# Tuning an antibody Fv against a Bacillota AIG2-like protein

The surface this antibody covers is a spread of loops, helices and short stretches of strand, mixing exposed aromatic and aliphatic side chains with asparagines and acidic residues. It belongs to a gamma-glutamylcyclotransferase AIG2-like domain-containing protein from Bacillota, possibly shown here as a single domain. Every structure and binding outcome below is a prediction, with no measurement to back it.

Target sequence: MIKHVFVYGTLMSGLANHHVLKPYIKAIEPAKTAGRIYHLPYGYPAYCDDDGNGEVTGELVELKDIDQALVSLDQLEDYFGPGCANNLYDRIVRPVIAADGRIVDAYIYAWHDRESLAVLGELVPGGDWREYIRNVSAPPWRLG

Starting Fv: VH: QVQLQESGPGLVAPSQSLSITCTVSGFPLSSKVLNWVRQPPGKGLEWLGMIVVNGDTYYNSALKSRLSISKDNSKSQVFLKMNSLHTDDTARYYCARQGAADLRYWGQGTTVTVSS VL: DIVLTQSPASLSASVGETVTITCRASGNVNILLAWYQQKQGKSPQLLVYYAKKLLDGVPSRFSGSGSGTQYSLKINSLQPDDFGSYYCQHHYSSLTFGGGTKLEIK

Backbone model:
């Protein structure tokens, strides 16, 4: 049974939607997974799992009350179930590497339509969205 | 169940200001982008603006000087204000929650008539 | 700002016919184009996003196509429920709608 979620965006500690996770956190630690993330002009990132060359920095969260936690997370991410065309994100399972080298299978919310990411968003260099938004004084995605 | 409902004044005099509230449910407002769109009677759809997750706002360039969008995440409410009303601002006003690059969920709209 | 030009502005057709509505953008919108249906007195409803992707619950007789600056919505074998207004919309430099196409029963 999967009891962990990997978060890489607004759900991370100290960020805008962390409060959605907070009631369900048993433990939280820095972690990484393979893939890429894009910054969207809407103020949140999107994960793509289709290119084995990238690395994403985030947090591995061990959840208490996993069923209720997933109801809240799925609602936040517009995940309505496997194969639903209306999904904004898909909840998938990926191996996540904790800071001590442990490999843990965790849920991750990946952008449903991966082909739109290069058009809609900007690749986050180095895959660290917290660092990206902290260090970026330039505007996010240009709308003009 | 994603739901959006607009609430506005109905009738407003020219030169005054319009205020419309969009009350949302079925999702955390802090996680989603909300858009305002209007439709004058018998005419097409006109995008007014949006408020994104971090609270930044973007507006239709032709109307930007008269528009203000804000939100209260704790009340699940998004607000549209339009100043210096003209009679051709008479329209049905919609709030719509964005999907990816589309307006996926729409309210029923509220009609605002600008008349002396 | 990108301008979307829909054609035709109005169209009369019979049940069972196939119709095509076009949307031309004044600049490349990179498949960030959606199609909406609006029935008389109702809110718009999303049909197609990313130019070609059908929203769940939309009948398969609807299809979107196009790239760059040229996009189309095709409705095969028209049903009585398909009559109404259709709008294209893009989201790249701003969010704008086409002028609309009114599809009426002949």
């Amino acid at each position: 049974m999967i009891k962990h979620v990997f978060v890489y965006g607004t759900l991370m500690s100290g960020l805008a939607n962390h409060h959605v996770l907070k009631p369900y956190i048993k433990a939280i630690e820095p972690a990484k997974t393979a893939g890429r993330i894009y910054h969207l002009p809407y103020g949140y990132p999107a994960y793509c799992d289709d290119d084995g060359n990238g690395e994403v920095t985030g947090e591995l969260v061990e959840l208490k009350d996993i069923d209720q936690a997933l109801v809240s997370l799925d609602q936040l991410e517009d995940y309505f179930g496997p194969g639903c065309a209306n999904n904004l994100y898909d909840r998938i399972v990926r191996p996540v590497i904790a800071a001590d080298g442990r490999i843990v299978d965790a849920y991750i919310y990946a952008w449903h339509d991966r082909e739109s990411l290069a058009v809609l968003g900007e690749l986050v260099p180095g895959g660290d969205w917290r660092e990206y938004i902290r260090n970026v004084s330039a505007p996010p995605w240009r709308l003009g | 169940q994603v739901q959006l409902q607009e609430s506005g004044p109905g009738l407003v005099a020219p030169s005054q200001s319009l205020s419309i509230t969009c009350t949302v449910s079925g999702f955390p407002l802090s996680s989603k982008v909300l858009n305002w769109v209007r439709q004058p009677p018998g005419k097409g759809l006109e995008w007014l603006g949006m408020i994104v997750v971090n609270g930044d706002t973007y507006y239709n360039s032709a109307l930007k000087s008269r528009l203000s969008i804000s939100k209260d995440n704790s009340k699940s409410q998004v607000f549209l204000k339009m100043n210096s009303l003209h009679t051709d601002d008479t329209a049905r006003y919609y709030c719509a929650r964005q999907g990816a690059a589309d307006l996926r969920y729409w309210g029923q709209g509220t009609t605002v008539t600008v008349s002396s | 700002d990108i301008v979307l030009t829909q054609s035709p502005a109005s169209l009369s057709a019979s049940v069972g016919e196939t119709v095509t509505i076009t949307c031309r953008a004044s600049g490349n919108v990179n498949i960030l184009l959606a199609w909406y249906q609006q029935k008389q007195g109702k809110s718009p409803q999303l049909l197609v996003y990313y130019a070609k992707k059908l929203l769940d619950g939309v009948p398969s007789r609807f299809s979107g196509s196009g790239s760059g600056t040229q996009y189309s919505l095709k409705i095969n074998s028209l049903q009585p429920d398909d009559f109404g207004s259709y709008y294209c919309q893009h989201h790249y430099s701003s969010l704008t709608f086409g002028g609309g196409t009114k599809l009426e029963i002949k």

Antibody residues are marked HC (heavy chain) or LC (light chain), and unmarked residues belong to the target. Numbering is sequential along each chain.

In the starting model, residues from all three heavy-chain CDRs gather around the target's Tyr42, joined by LC His91. CDR-H1 also reaches Asn17, Gln75 and Leu76, while the light chain covers Ala85, Asn86 and the stretch from Asp113 to Val119. Each trial mutates the template, meaning the best design so far, and is judged against it.

## Trial 1: HC S30E and HC Y105I

With HC S30E and HC Y105I, predicted affinity decreases sharply. HC Ser30, in CDR-H1, hydrogen-bonds to Asn17, whereas the longer glutamate bonds to and rests against His19. In CDR-H3, HC Tyr105 grazes Phe80, and isoleucine finds no lasting partner.

Nearby, HC Lys32 gains a salt bridge to Asp78, but HC Pro28 comes off Leu76. Glutamate may be displacing CDR-H1, though either mutation could be responsible. The starting design remains the template.

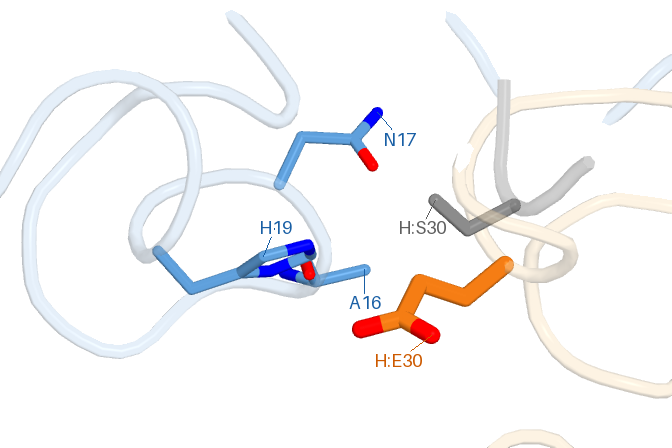
HC S30E beside target Ala16, Asn17 and His19, with the old side chain gray, the new one orange and target residues blue. Each close-up shows one of several predicted models, with close polar atoms joined by dashes; a bond that most other predictions lack is treated as absent in the text.

## Trial 2: HC F27Q and LC D56V

The variant carrying HC F27Q and LC D56V is expected to be a weaker binder. In CDR-H1, glutamine turns a faint contact with Gln75 into hydrogen bonds to that residue's backbone and to Asp78. In CDR-L2, valine preserves the contacts with Asn86 but loses the aspartate's packing and hydrogen bond at Ala85.

Again HC Lys32 pairs with Asp78 and HC Pro28 leaves Leu76. The new polar contacts apparently fail to repay the losses, and neither mutation is kept.

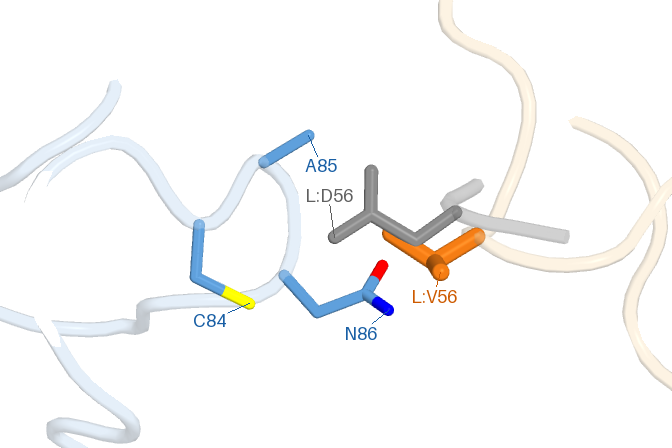
LC D56V next to target Cys84, Ala85 and Asn86.

## Trial 3: HC V33I and LC K53R

The predicted effect of HC V33I with LC K53R is strongly negative. In the template, HC Val33 of CDR-H1 lies against Tyr42, and LC Lys53 of CDR-L2 leans on Asp113 and forms a salt bridge with it. The variant cannot be placed reliably on the target, so its contacts are unknown. Both mutations preserve chemistry while adding bulk, which suggests that at least one site is tight. Both are dropped.

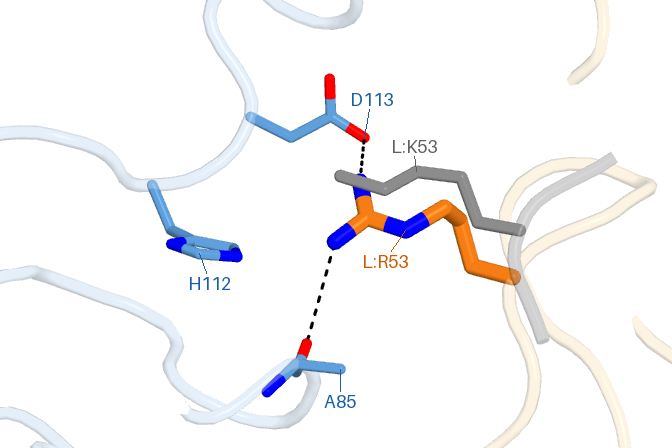
LC K53R with target Ala85, His112 and Asp113.

## Trial 4: HC R104N

HC R104N alone is expected to give a much weaker binder. This CDR-H3 arginine donates a hydrogen bond to the backbone of Asn86. Asparagine may be too short to reach, or the lost charge may matter on this acidic surface, but no dependable complex emerges to settle the question. The template stays as it is.

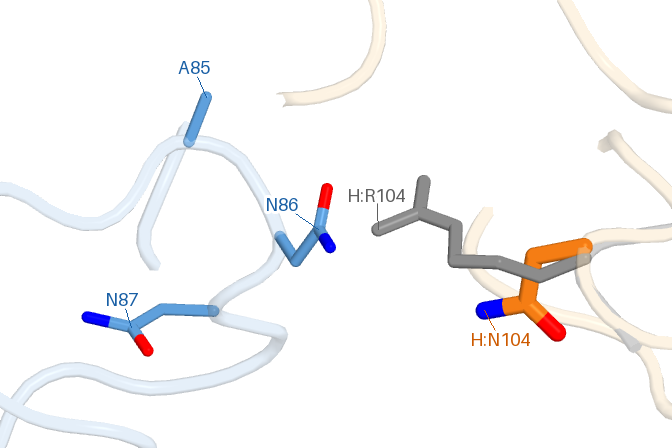
HC R104N laid onto the template's pose, near target Ala85, Asn86 and Asn87.

## Trial 5: LC L55E

Predicted affinity decreases steeply with LC L55E. The CDR-L2 leucine sits against Asn86, and the variant's binding position is uncertain. A plausible cause is the cost of stripping water from a carboxylate where a nonpolar side chain fits. Leucine is retained.

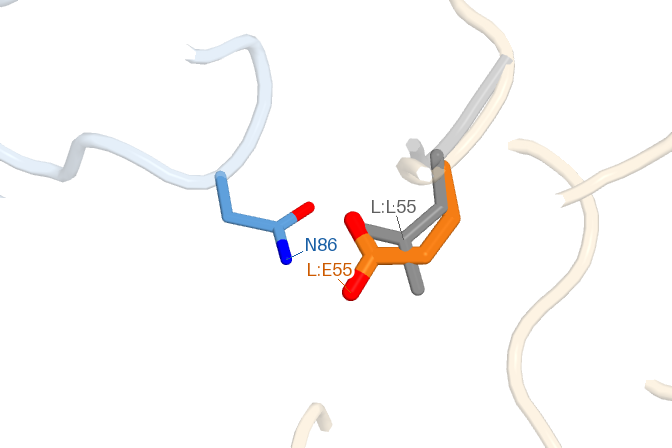
LC L55E superimposed on the template's pose beside target Asn86.

## Trial 6: HC V53S and LC Y92M

Combining HC V53S with LC Y92M has a large negative predicted effect. HC Val53, in CDR-H2, makes a backbone-to-backbone hydrogen bond with Tyr42 and rests on Tyr44. LC Tyr92, in CDR-L3, only brushes Leu143.

Serine could keep the backbone bond but offers Tyr44 less nonpolar surface. That explanation is tentative, since the variant has no trustworthy docked structure and two residues change together. Neither mutation goes forward.

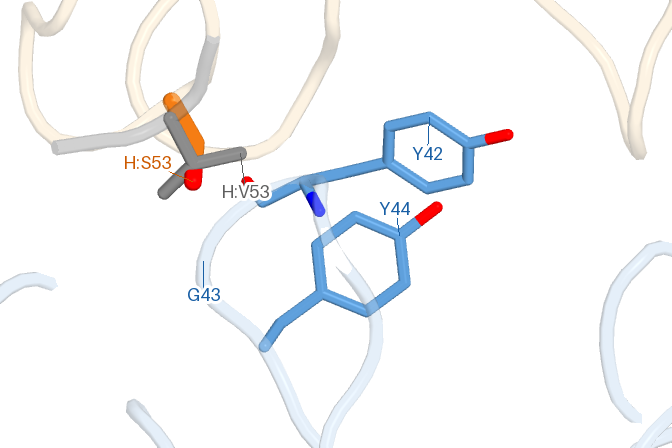
HC V53S overlaid on the template's pose, with target Tyr42, Gly43 and Tyr44.

## Trial 7: HC S31A

With HC S31A, predicted affinity increases. Both serine and alanine touch Leu76 from CDR-H1, but a methyl group probably suits the leucine better than a hydroxyl does. HC Lys32 also gains its salt bridge to Asp78, this time without HC Pro28 leaving Leu76. This variant becomes the template.

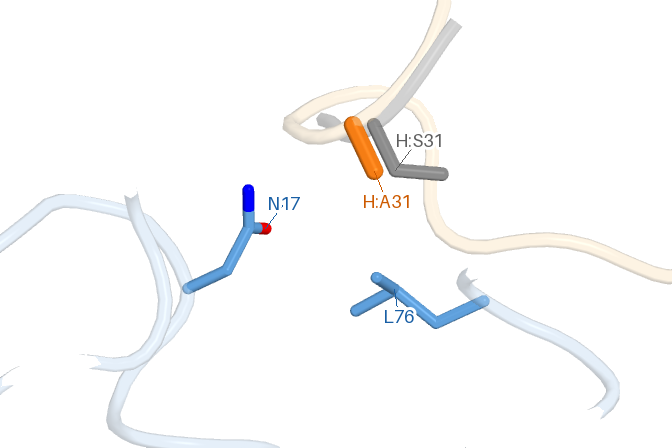
HC S31A alongside target Asn17 and Leu76.

## Trial 8: HC Y58D and HC A100G

The design with HC Y58D and HC A100G is expected to be a stronger binder. In CDR-H2, the tyrosine's packing against Trp141 gives way to a marginal contact between aspartate and Arg142. In CDR-H3, HC Ala100 has a backbone hydrogen bond to Tyr42, while glycine merely skims Tyr42 and Leu88. LC Tyr50 also loses its hydrogen bond to Ser116.

These contacts do not explain the gain, although charge attraction near Arg142 or a more adaptable CDR-H3 backbone might contribute. Both mutations join the template.

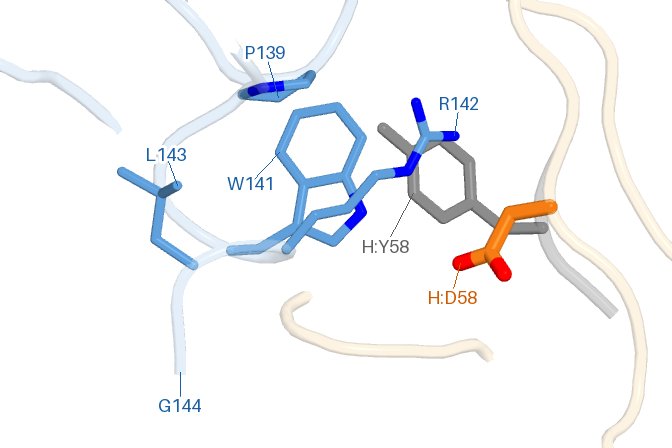
HC Y58D near target Pro139, Trp141, Arg142 and Leu143.

## Trial 9: HC P28T and HC G99F

For HC P28T plus HC G99F, the predicted effect is positive. HC Gly99, in CDR-H3, hardly reaches Tyr44 and Leu88, whereas phenylalanine settles against Asp78, Phe80, Asn87 and Leu88. In CDR-H1, threonine trades the proline's packing on Val20 and Leu76 for light contact with Asn17, His19 and Val20.

The ring filling a partly hydrophobic hollow is the likelier source of the gain, though it is not tested alone. LC Lys53 loses its packing against Asp113, and HC Arg104 loses its bond to Asn86, so that bond alone probably does not explain trial 4. Both mutations are carried forward.

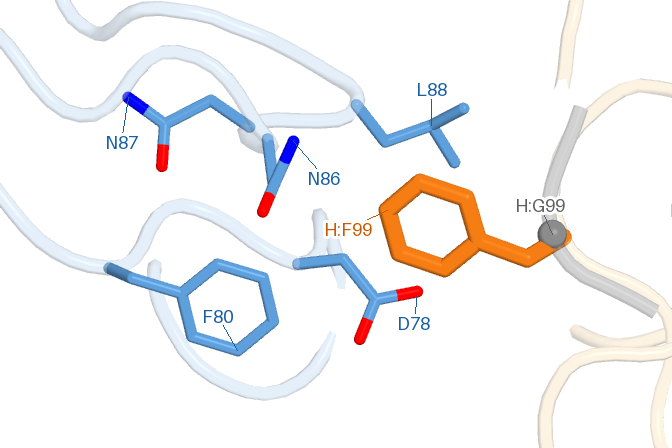
HC G99F among target Asp78, Phe80, Asn86, Asn87 and Leu88.

## Trial 10: HC K32R

HC K32R decreases predicted affinity. Arginine reproduces the CDR-H1 lysine's hydrogen bond to the Leu76 backbone and its salt bridge to Asp78, and HC Arg104 even regains its bond to Asn86. Nothing in the contacts accounts for the loss, though the broader guanidinium group may fit less comfortably. The template keeps lysine.

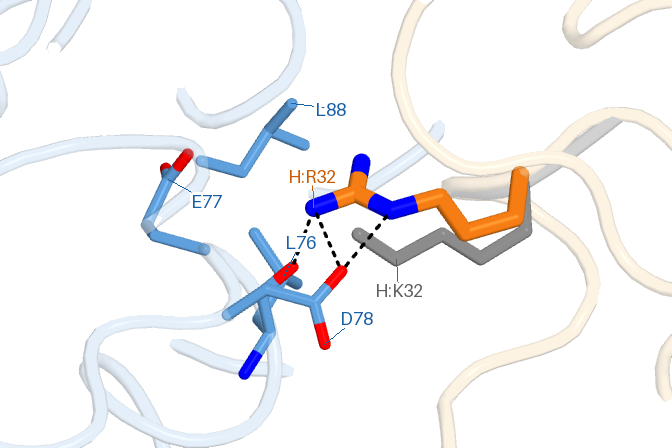
HC K32R with target Leu76, Glu77, Asp78 and Leu88.

## Trial 11: HC N54G and HC D56N

Predicted affinity increases when HC N54G and HC D56N are made together in CDR-H2. Neither residue at HC position 54 engages the target consistently. HC Asp56 lies against Arg142 in a salt bridge, while asparagine only grazes Ala138, Pro139 and Pro140.

The contacts leave this gain unexplained. Exposed salt bridges are often worth little, and glycine may ease the loop's turn. The pair enters the template.

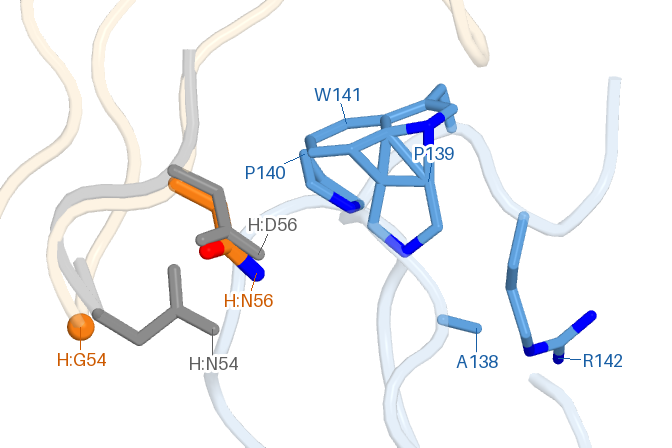
HC D56N and HC N54G beside the target segment from Ala138 to Arg142.

## Trial 12: HC A31S and HC N56D

Restoring two starting residues through HC A31S and HC N56D has a negative predicted effect. HC Ser31 still meets Leu76 and adds a backbone hydrogen bond to Asn17. HC Asp56 does not recover its salt bridge and has no stable partner. The result agrees with the preference for alanine in trial 7, but the aspartate's share is unknown. The template is unchanged.

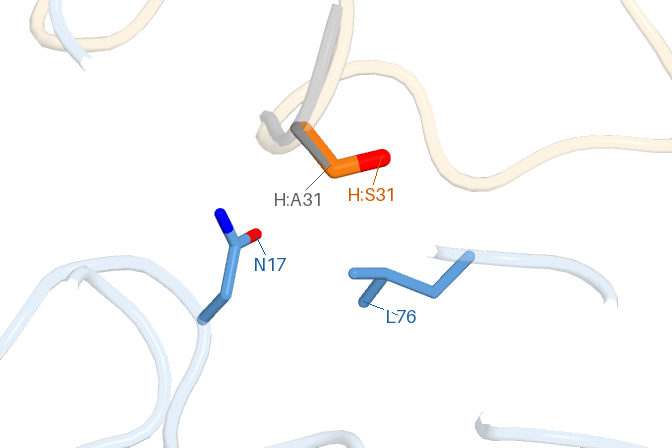
HC A31S near target Asn17 and Leu76.

## Trial 13: HC G100L

The HC G100L variant is expected to be a weaker binder. Where glycine lightly touches Tyr42, Tyr44, Leu88 and Trp111, leucine presses against Tyr42, Trp111 and Leu120. LC Lys53 also gains contact with Ala85.

However, HC Phe99 comes away from Phe80, and LC Tyr49 loses its hydrogen bond to the Ala85 backbone. The added bulk seems to win local packing by displacing useful neighbours, and glycine stays.

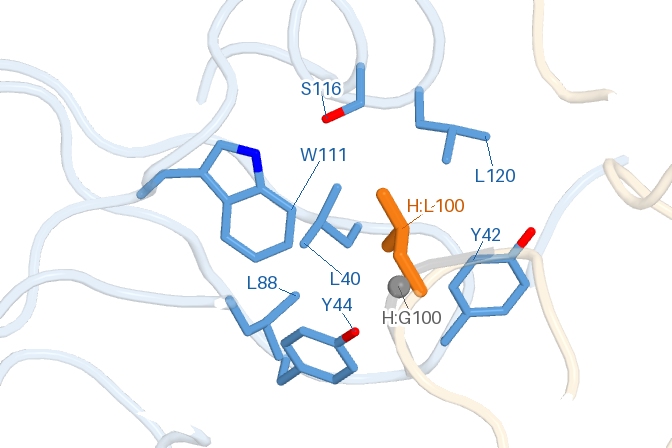
HC G100L amid target Tyr42, Tyr44, Leu88, Trp111 and Leu120.

## Trial 14: HC S30I and HC K32R

HC S30I together with HC K32R greatly decreases predicted affinity. Isoleucine gives up the serine's hydrogen bonds to Asn17 and His19 for contact with Ala16. Arginine retains the lysine's interactions and adds a bond to the Gln75 backbone.

The drop exceeds that of HC K32R alone in trial 10, albeit on a slightly different template. Along with trial 1, this suggests that HC position 30 needs a small polar side chain. Neither mutation is adopted.

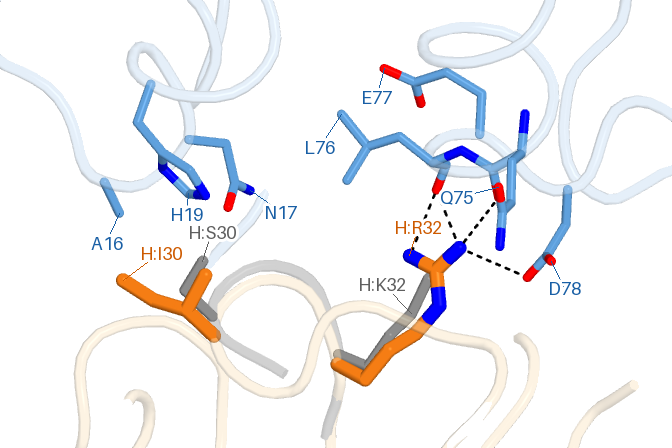
HC S30I and HC K32R with target Ala16, Asn17, His19, Gln75, Leu76 and Asp78.

## The resulting design

The best design comes from trial 11 and is expected to be a much stronger binder than the start, with a confidently modelled interface. It carries HC P28T, S31A, N54G, D56N, Y58D, G99F and A100G, and its light chain is unchanged.

Final Fv: VH: QVQLQESGPGLVAPSQSLSITCTVSGFTLSAKVLNWVRQPPGKGLEWLGMIVVGGNTDYNSALKSRLSISKDNSKSQVFLKMNSLHTDDTARYYCARQFGADLRYWGQGTTVTVSS VL: DIVLTQSPASLSASVGETVTITCRASGNVNILLAWYQQKQGKSPQLLVYYAKKLLDGVPSRFSGSGSGTQYSLKINSLQPDDFGSYYCQHHYSSLTFGGGTKLEIK

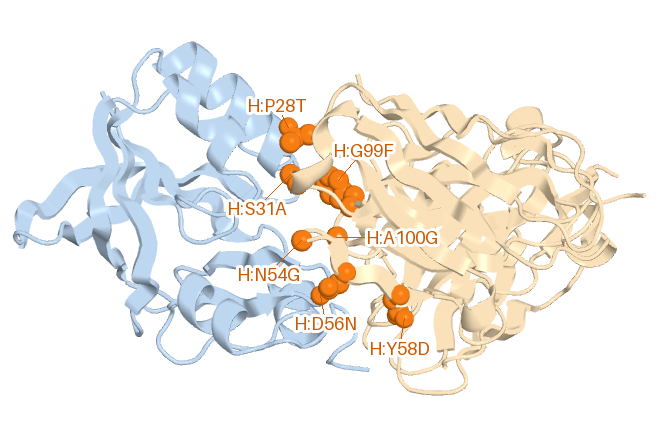
The whole final complex, with the target pale blue, the binder pale orange and side chains that differ from the start as orange spheres.

## What this target wants from a binder

The predictions favor close packing around Tyr42, supplied by HC Val33, HC Val52, HC Gln98 and LC His91, with backbone hydrogen bonds from HC Val53 and LC Tyr92. In CDR-H3, they favor an aromatic ring at HC position 99 against Phe80 and Leu88, with glycine beside it. In CDR-H1, the preferred residues are HC Ser30 for Asn17 and His19, HC Ala31 for Leu76, and HC Lys32, which shares Asp78 with HC Arg97.

On the light chain, the best model holds Asn86 with LC Tyr49, nonpolar LC Leu55 and LC Asp56. LC Leu32 covers Val119 and Leu120, while LC Lys52 and LC Lys53 pair with Glu115 and Asp113, respectively.

Single mutations argue against arginine at HC 32, leucine at HC 100, asparagine at HC 104 and glutamate at LC 55. Paired mutations also cast doubt on larger residues at HC 30. Conservative swaps deserve caution here, and the predictions tend to penalize new contacts that come at the cost of a neighbour's fit.